Researcher: How does a binder grip a greasy patch edged with charges, where it must cover hydrophobic side chains without stranding polar groups? The site is on a DUF2922 domain-containing protein from Tepidibacter, and the binder is a nanobody.

Target sequence: MEKRLDMKFVKSDGKKVTVKVHSLKDDVDDSAIDALMDYIVSKNLFKFSGESIVKKESAEIVTTQTENVHIN

Starting nanobody: EVQLVESGGGLVQAGGSLRLSCAASGSTFSRFDRRWYRQAPGKQRELVASILTLGVTAYVDSVKGRFTISRDNAENTLYLQMNSLKPEDTAVYYCWDLLSPNSPIDYWGQGTQVTVSS

Co-folded model of the target and the binder:
């Protein structure tokens, strides 16, 4: 079972971007994600075509499961 | 208290690779925000790469696709893998550590020189 965190933000031009975290640990809680998103907005660490992130919008954890199928 | 020691710098030909390491002493390195900065002669110190809590990474555009920041919590070590090096990457590279998001105190390493010859 693999988990990916998708964090969506609004840029200074009003357009949206998604920052993804692959191989997310199983026990990450919502408050840690929320605090990380606040930090990203406050520190302005990401630039997207010269636009900065100005607010957080949403976050999702995407879980993928793979089952092996026996074949001959 | 945190002490940061960089290693792995040196002279390399353009197109080459180097891996920088930053060892943190004191057993409490940040899991929130750790960074590599660089300063070329006559220029302001600039952010190169950051790795945040949960593993989020950010890079300055000039190094995207060429540099990879990583860390190993078991070794208390921050890494910068630098591939496809260019003469403009020549600088003193510093590691940086912020223990908590609102801490007024950050920690700097002493720097390691990277020189890329054409």
């Amino acid at each position: 079972m693999e988990k990916r965190l998708d964090m969506k933000f609004v840029k200074s031009d009003g357009k949206k971007v998604t920052v993804k975290v692959h191989s997310l640990k199983d026990d990450v809680d919502d408050s840690a994600i929320d605090a990380l998103m606040d930090y990203i907005v406050s520190k302005n660490l990401f630039k997207f075509s010269g636009e900065s992130i100005v607010k957080k919008e949403s976050a999702e954890i995407v879980t993928t499961q793979t089952e092996n199928v026996h074949i001959n | 208290e945190v002490q940061l020691v960089e290693s792995g710098g040196g002279l390399v030909q353009a197109g080459g690779s180097l891996r920088l390491s930053c060892a943190a002493s004191g057993s409490t390195f940040s899991r929130f925000d750790r960074r590599w900065y660089r300063q070329a002669p006559g220029k302001q110190r600039e952010l190169v790469a950051s790795i945040l809590t949960l593993g989020v990474t950010a890079y300055v555009d000039s190094v995207k696709g060429r540099f990879t920041i990583s860390r190993d919590n078991a070794e208390n070590t921050l890494y910068l893998q630098m591939n496809s090096l260019k003469p403009e990457d020549t600088a003193v590279y510093y590691c940086w550590d912020l223990l908590s998001p609102n801490s007024p105190i950050d920690y700097w390493g002493q720097g390691t020189q990277v020189t890329v010859s054409s």

Modeller: The structures and outcomes here are computational predictions, not measurements. Numbering runs sequentially along each chain, with no antibody scheme. Initially, the binder's CDR1 and CDR3 gather around target Y39, while CDR2 covers nearby hydrophobic residues. Each step is compared with the reference, the best design so far.

Researcher: In the model, does F32->M + R35->I + L52->F tighten or loosen the complex?

Modeller: It loosens it greatly, leaving no reliable pose. In CDR1, F32 lay against target Y39 and R35 hydrogen-bonded to it, which isoleucine's side chain cannot do. CDR2's L52 nestled among target L36, Y39, I40 and L45, where a ring may be too bulky.

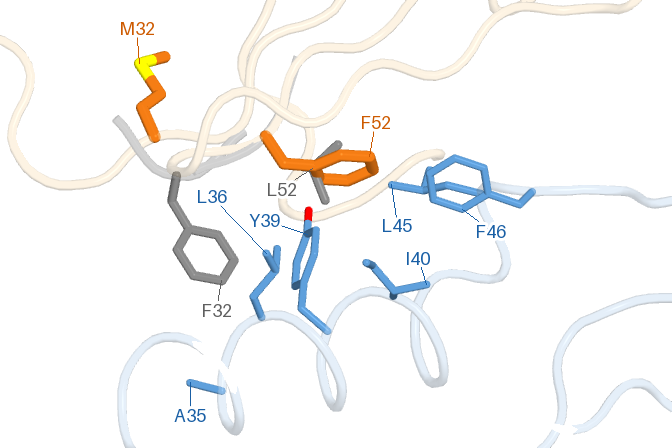
L52->F and F32->M overlaid on the reference pose near target L36, Y39 and I40, with old side chains gray, new ones orange and target residues blue. In every panel, a dashed line is a polar contact in that particular model; the text goes by what most predictions agree on, which may be fewer bonds.

Researcher: Up, down or flat: predicted binding after S50->D + V56->I?

Modeller: Sharply down, with no trustworthy placement. In CDR2, S50 grazed target L45, and V56 rested on target V21 and F46. A charge beside this oily surface could be costly, as could extra bulk.

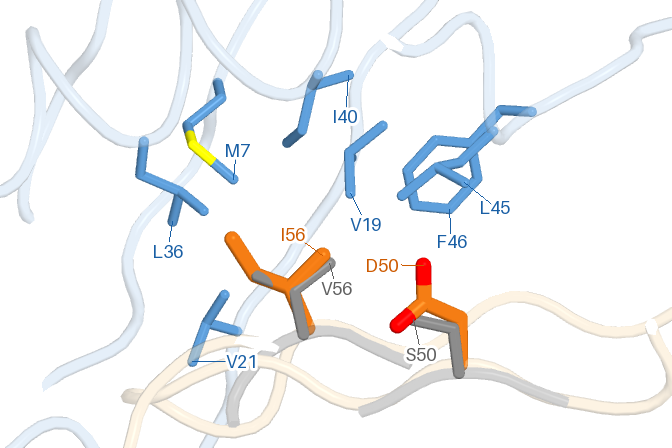
V56->I and S50->D overlaid on the reference pose near target V21, L45 and F46.

Researcher: Should F32->K + D33->L + R35->V + L54->V go into affinity maturation?

Modeller: No, predicted binding collapses and the pose is uncertain. CDR1 gives up an aromatic ring and the D33 and R35 side chains that hydrogen-bonded to target Y39. CDR2's L54, which covered target V28 and L36, also shortens.

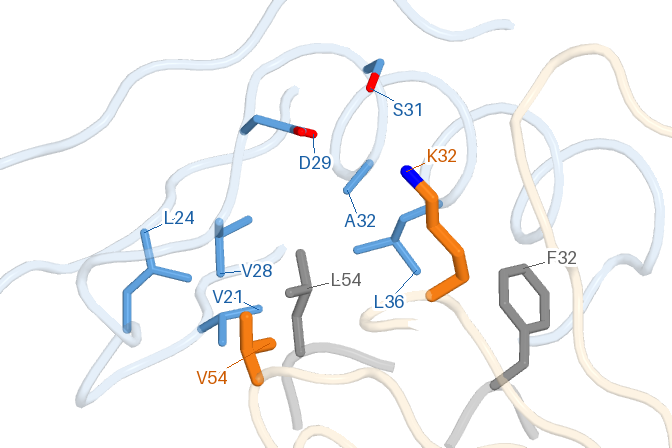
L54->V and F32->K, with target V28, A32 and L36.

Researcher: Is S30->R + S50->V + A58->Y predicted to bind less or more avidly?

Modeller: Far more avidly, so this becomes the reference. In CDR2, A58 touched only target F46; tyrosine also packs against target K47 and hydrogen-bonds to its backbone. That probably matters most, since V50 only brushes F46 and CDR1's R30 finds no steady partner, though the three are not separated. Binder R35 takes over contact with target L45 from L52.

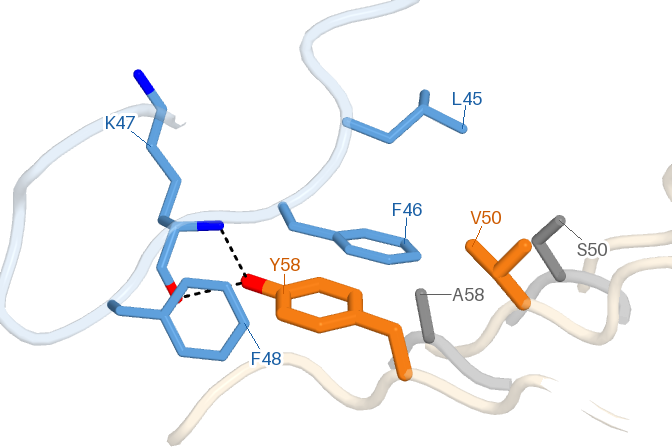
A58->Y and S50->V beside target L45, F46 and K47.

Researcher: Is D33->E + Y58->N + S103->D a predicted improvement?

Modeller: No, a long way backward. E33 keeps the hydrogen bond to target Y39, and CDR3's position 103 stays unengaged. N58 retains target F46 but loses K47, suggesting that asparagine lacks the reach. Binder R35 and T53 also lose their packing.

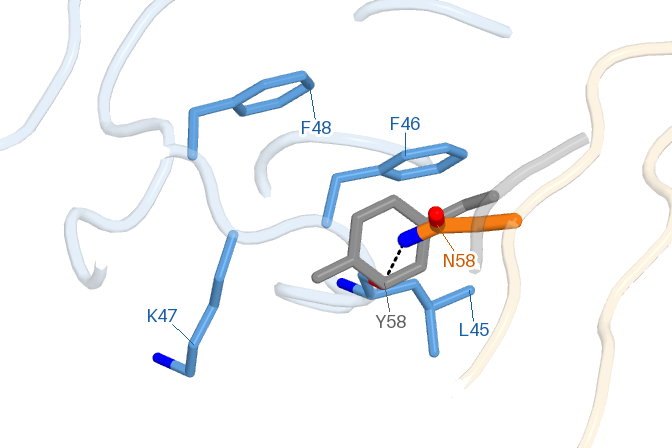
Y58->N beside target F46 and K47.

Researcher: Should R30->P + V50->S + T53->I + Y58->N bind worse in the model?

Modeller: Yes, much worse, without a dependable pose. R30 had no steady partner, V50 skimmed target F46, and CDR2's T53 leaned on target L36. Removing Y58's ring and hydroxyl is again a plausible cause.

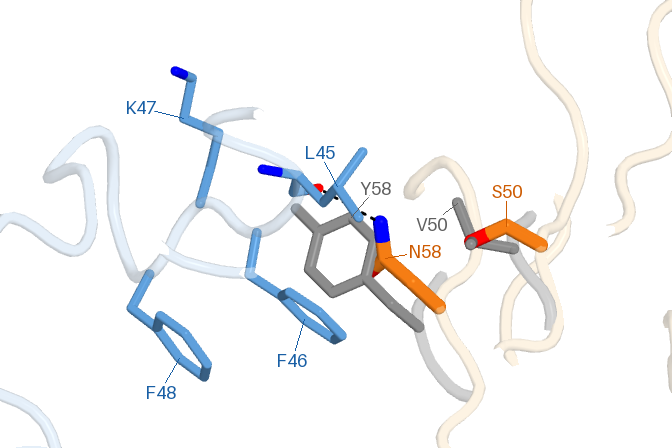
Y58->N and V50->S, with target F46 and K47.

Researcher: Does F32->L + D33->N + V56->T tighten or loosen the modelled complex?

Modeller: It loosens it severely, and no clear pose emerges. The shapes are similar, but target Y39's partners lose a ring and a charge, while threonine brings a hydroxyl to where valine met target V21 and F46. Any of these could contribute.

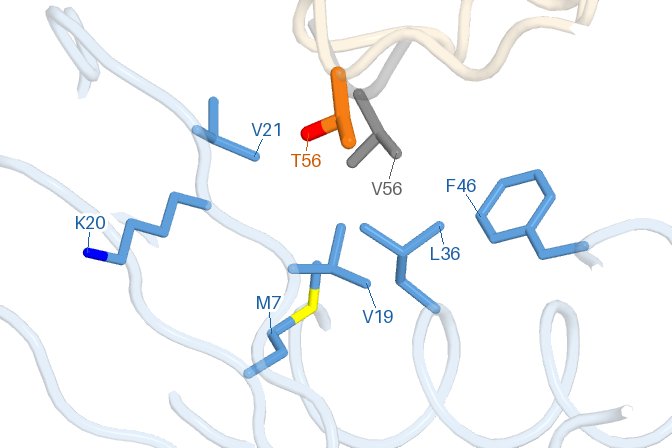
V56->T overlaid on the reference pose near target V21 and F46.

Researcher: Is computed binding up, down or flat after F32->W + T53->I?

Modeller: About flat, so the reference stands. The larger W32 reaches target L36 as well as Y39, while I53 keeps only a glancing contact with L36. Gain and loss may cancel.

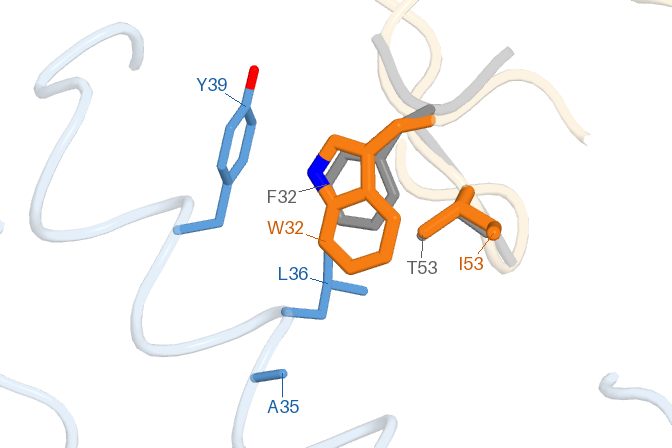
F32->W and T53->I beside target L36 and Y39.

Researcher: Does T53->I + Y58->D + N102->D belong in affinity maturation?

Modeller: No, it seems to undermine binding badly. I53 again hardly meets target L36, and position 102 in CDR3 stays unengaged. D58 touches target F46 and F48 but forfeits K47's packing and backbone hydrogen bond, the likeliest cost. Target L45 passes from binder R35 back to L52.

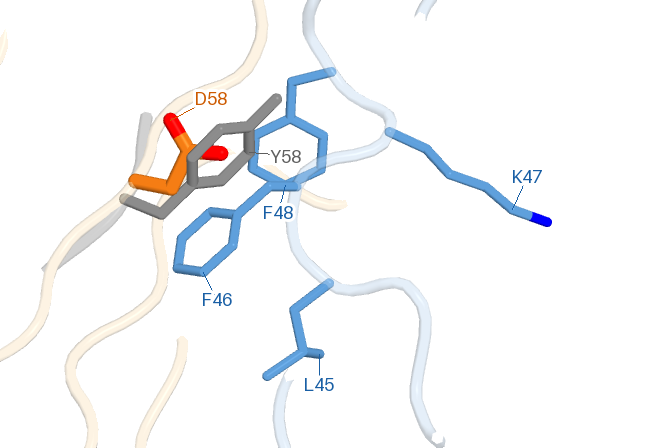
Y58->D beside target F46, K47 and F48.

Researcher: Would you expect F32->M + L52->E + L54->F + Y58->F to bind less or more avidly?

Modeller: Much less avidly, with the placement unresolved. Glutamate puts a charge where leucine packed on target L36, Y39 and I40, and burying charge is expensive. F58 also lacks tyrosine's hydroxyl, and the effects at 32 and 54 cannot be separated out.

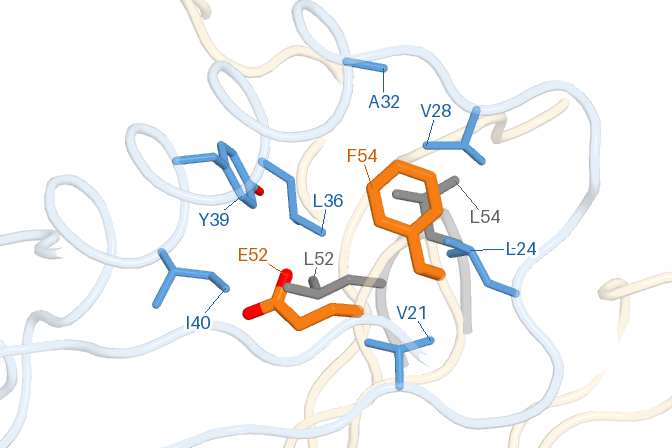
L54->F and L52->E, with target V28, L36 and I40.

Researcher: Does R35->Y + L52->E + L54->F improve on the reference in the model?

Modeller: No, it falls far behind, again lacking a credible pose. F32 and Y58 are intact this time, which points toward the shared CDR2 substitutions, although replacing R35 against target L45 may also hurt.

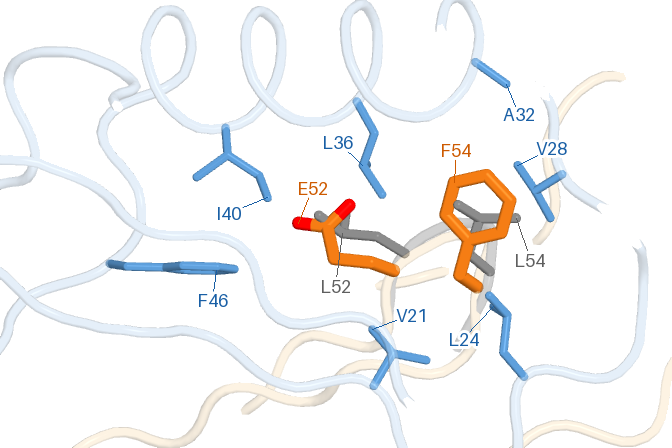
L54->F and L52->E overlaid on the reference pose near target V28, L36 and I40.

Researcher: Is R30->P + V50->S + T53->I + S100->R expected to bind worse?

Modeller: Yes, worse. S50 loses the light touch on target F46, I53 eases off target L36, and neither P30 nor CDR3's R100 engages, though R35 regains its hydrogen bond to target Y39. The drop is milder than when the first three accompanied Y58->N, consistent with that tyrosine mattering.

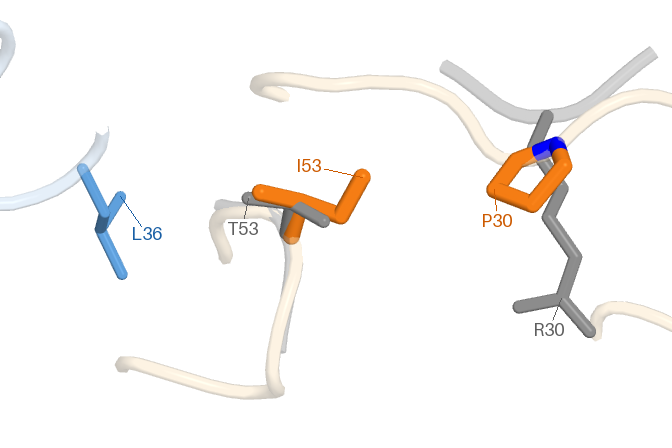
T53->I and R30->P, with target L36.

Researcher: Does the model show F32->L + D33->L tightening or loosening the complex?

Modeller: Loosening it greatly, with no settled pose. Both residues packed on target Y39, and D33 hydrogen-bonded to it. Greasiness alone appears insufficient for a tyrosine, which offers both a ring and a hydroxyl.

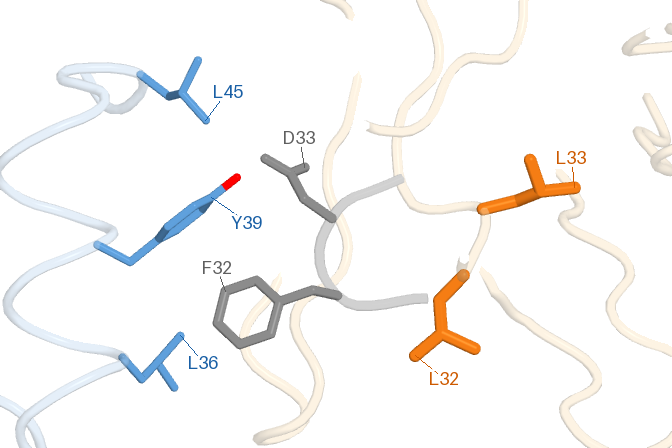
D33->L and F32->L overlaid on the reference pose near target Y39.

Researcher: Up, down or flat in the prediction: F29->A + F32->W + T53->I + L54->Y?

Modeller: Up, and all four carry forward. W32 and I53 behave as before, when that pair was neutral, so the gain presumably needs Y54 or A29. Y54 keeps leucine's contacts with target V28 and L36 and adds D26, suiting a border between oily and polar surface. CDR1's position 29 makes no steady contact but might reshape its loop. Binder R30 now forms a salt bridge with target D26, and V50 settles on target F46.

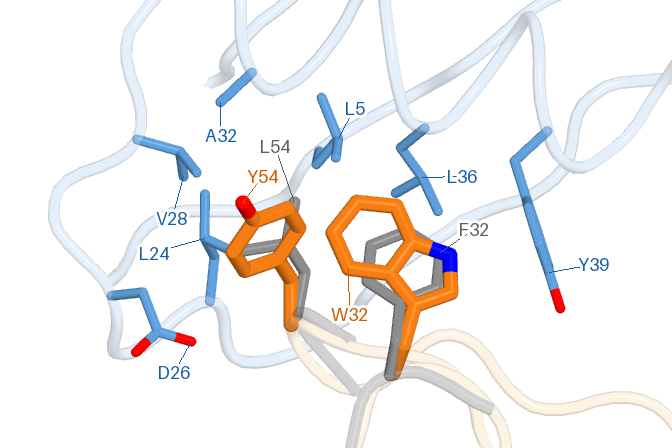
L54->Y and F32->W beside target D26, V28, L36 and Y39.

Researcher: Should affinity maturation include R30->F + R35->K + Y54->F?

Modeller: No, predicted binding drops steeply and the pose shifts. Target D26 loses both partners: F30 cannot form the salt bridge, and F54, lacking the hydroxyl, contacts target A32 instead while keeping V28 and L36. K35 scarcely reaches target L45, and L52 leaves target Y39.

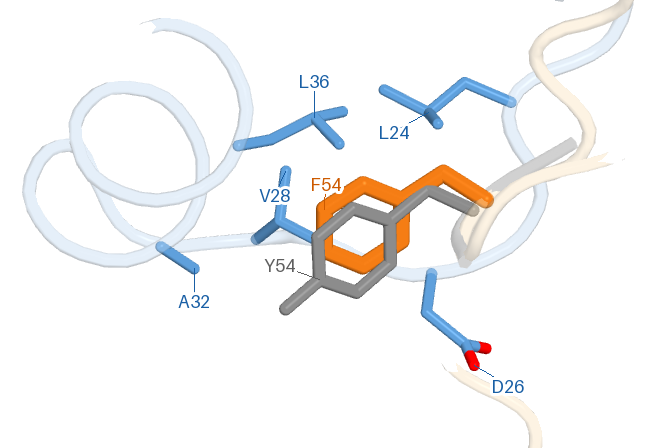
Y54->F beside target D26, V28, A32 and L36.

Researcher: Does W96->F + L98->E bind less or more avidly in the model?

Modeller: More avidly, and both join the reference. In CDR3, L98 was only brushing target Y39; glutamate hydrogen-bonds to it and forms a salt bridge with target K43. That probably explains the gain, as neither residue at 96 steadily touches the target. W32 adds target A35 and V50 adds target L45, although binder R35 now sits near the like-charged K43.

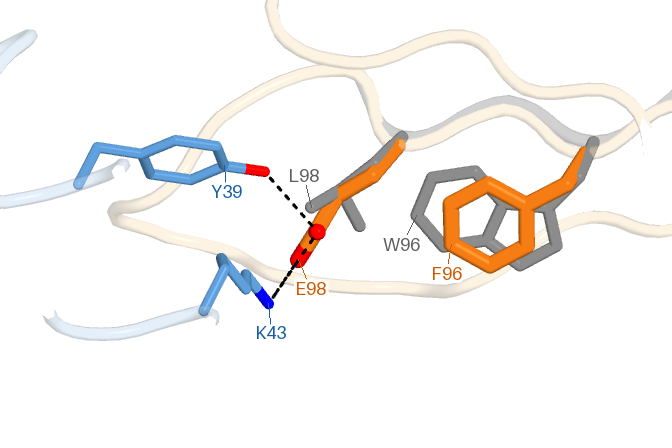
L98->E and W96->F, with target Y39 and K43.

Researcher: Is R35->K + L52->I + Y54->W + Y58->F a computed improvement?

Modeller: No, a large setback with no convincing pose, so the reference stays. Lysine keeps the positive charge near target K43, and isoleucine changes the branching against target L36, Y39 and I40. Both tyrosines lose their hydroxyls, near target D26 and K47. Even conservative substitutions may spoil a close fit when combined.

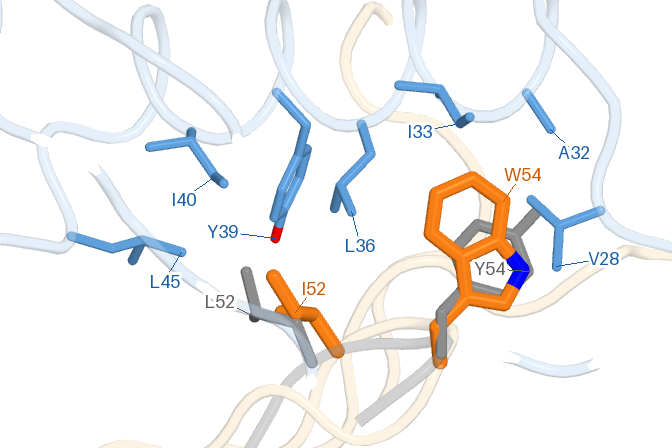
Y54->W and L52->I, with target V28, L36 and I40.

Researcher: Which design comes out best overall?

Modeller: The one completed by W96->F + L98->E. Its modelled interface is confident, and it is predicted to bind far better than the start.

Final nanobody: EVQLVESGGGLVQAGGSLRLSCAASGSTARRWDRRWYRQAPGKQRELVAVILIYGVTYYVDSVKGRFTISRDNAENTLYLQMNSLKPEDTAVYYCFDELSPNSPIDYWGQGTQVTVSS

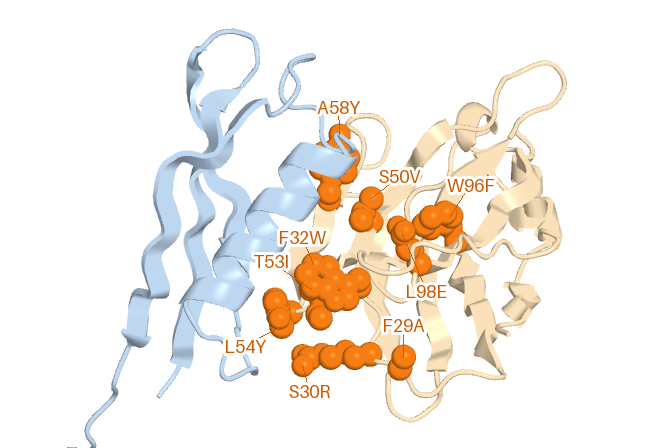
The whole final complex, with the target pale blue, the binder pale orange and side chains that differ from the start as orange spheres.

Researcher: What does this target want from a binder?

Modeller: The predictions favor a hydrophobic center with well-matched polar edges. On the binder, that means leucine at 52 against the target helix, valines at 50 and 56 around target F46, and an aromatic at 32 with P101 against target Y39. That tyrosine also takes hydrogen bonds from acids at 33 and 98. At the edges, the predictions favor Y58 reaching the backbone of target K47, Y54 and R30 meeting target D26, and E98 pairing with target K43, with R35 retained against target L45.

They disfavor charges at 50 or 52, small polar residues at 58, purely greasy replacements at 33 or 35, and removing the tyrosine hydroxyls. Because the substitutions came in groups, these individual preferences remain inferences.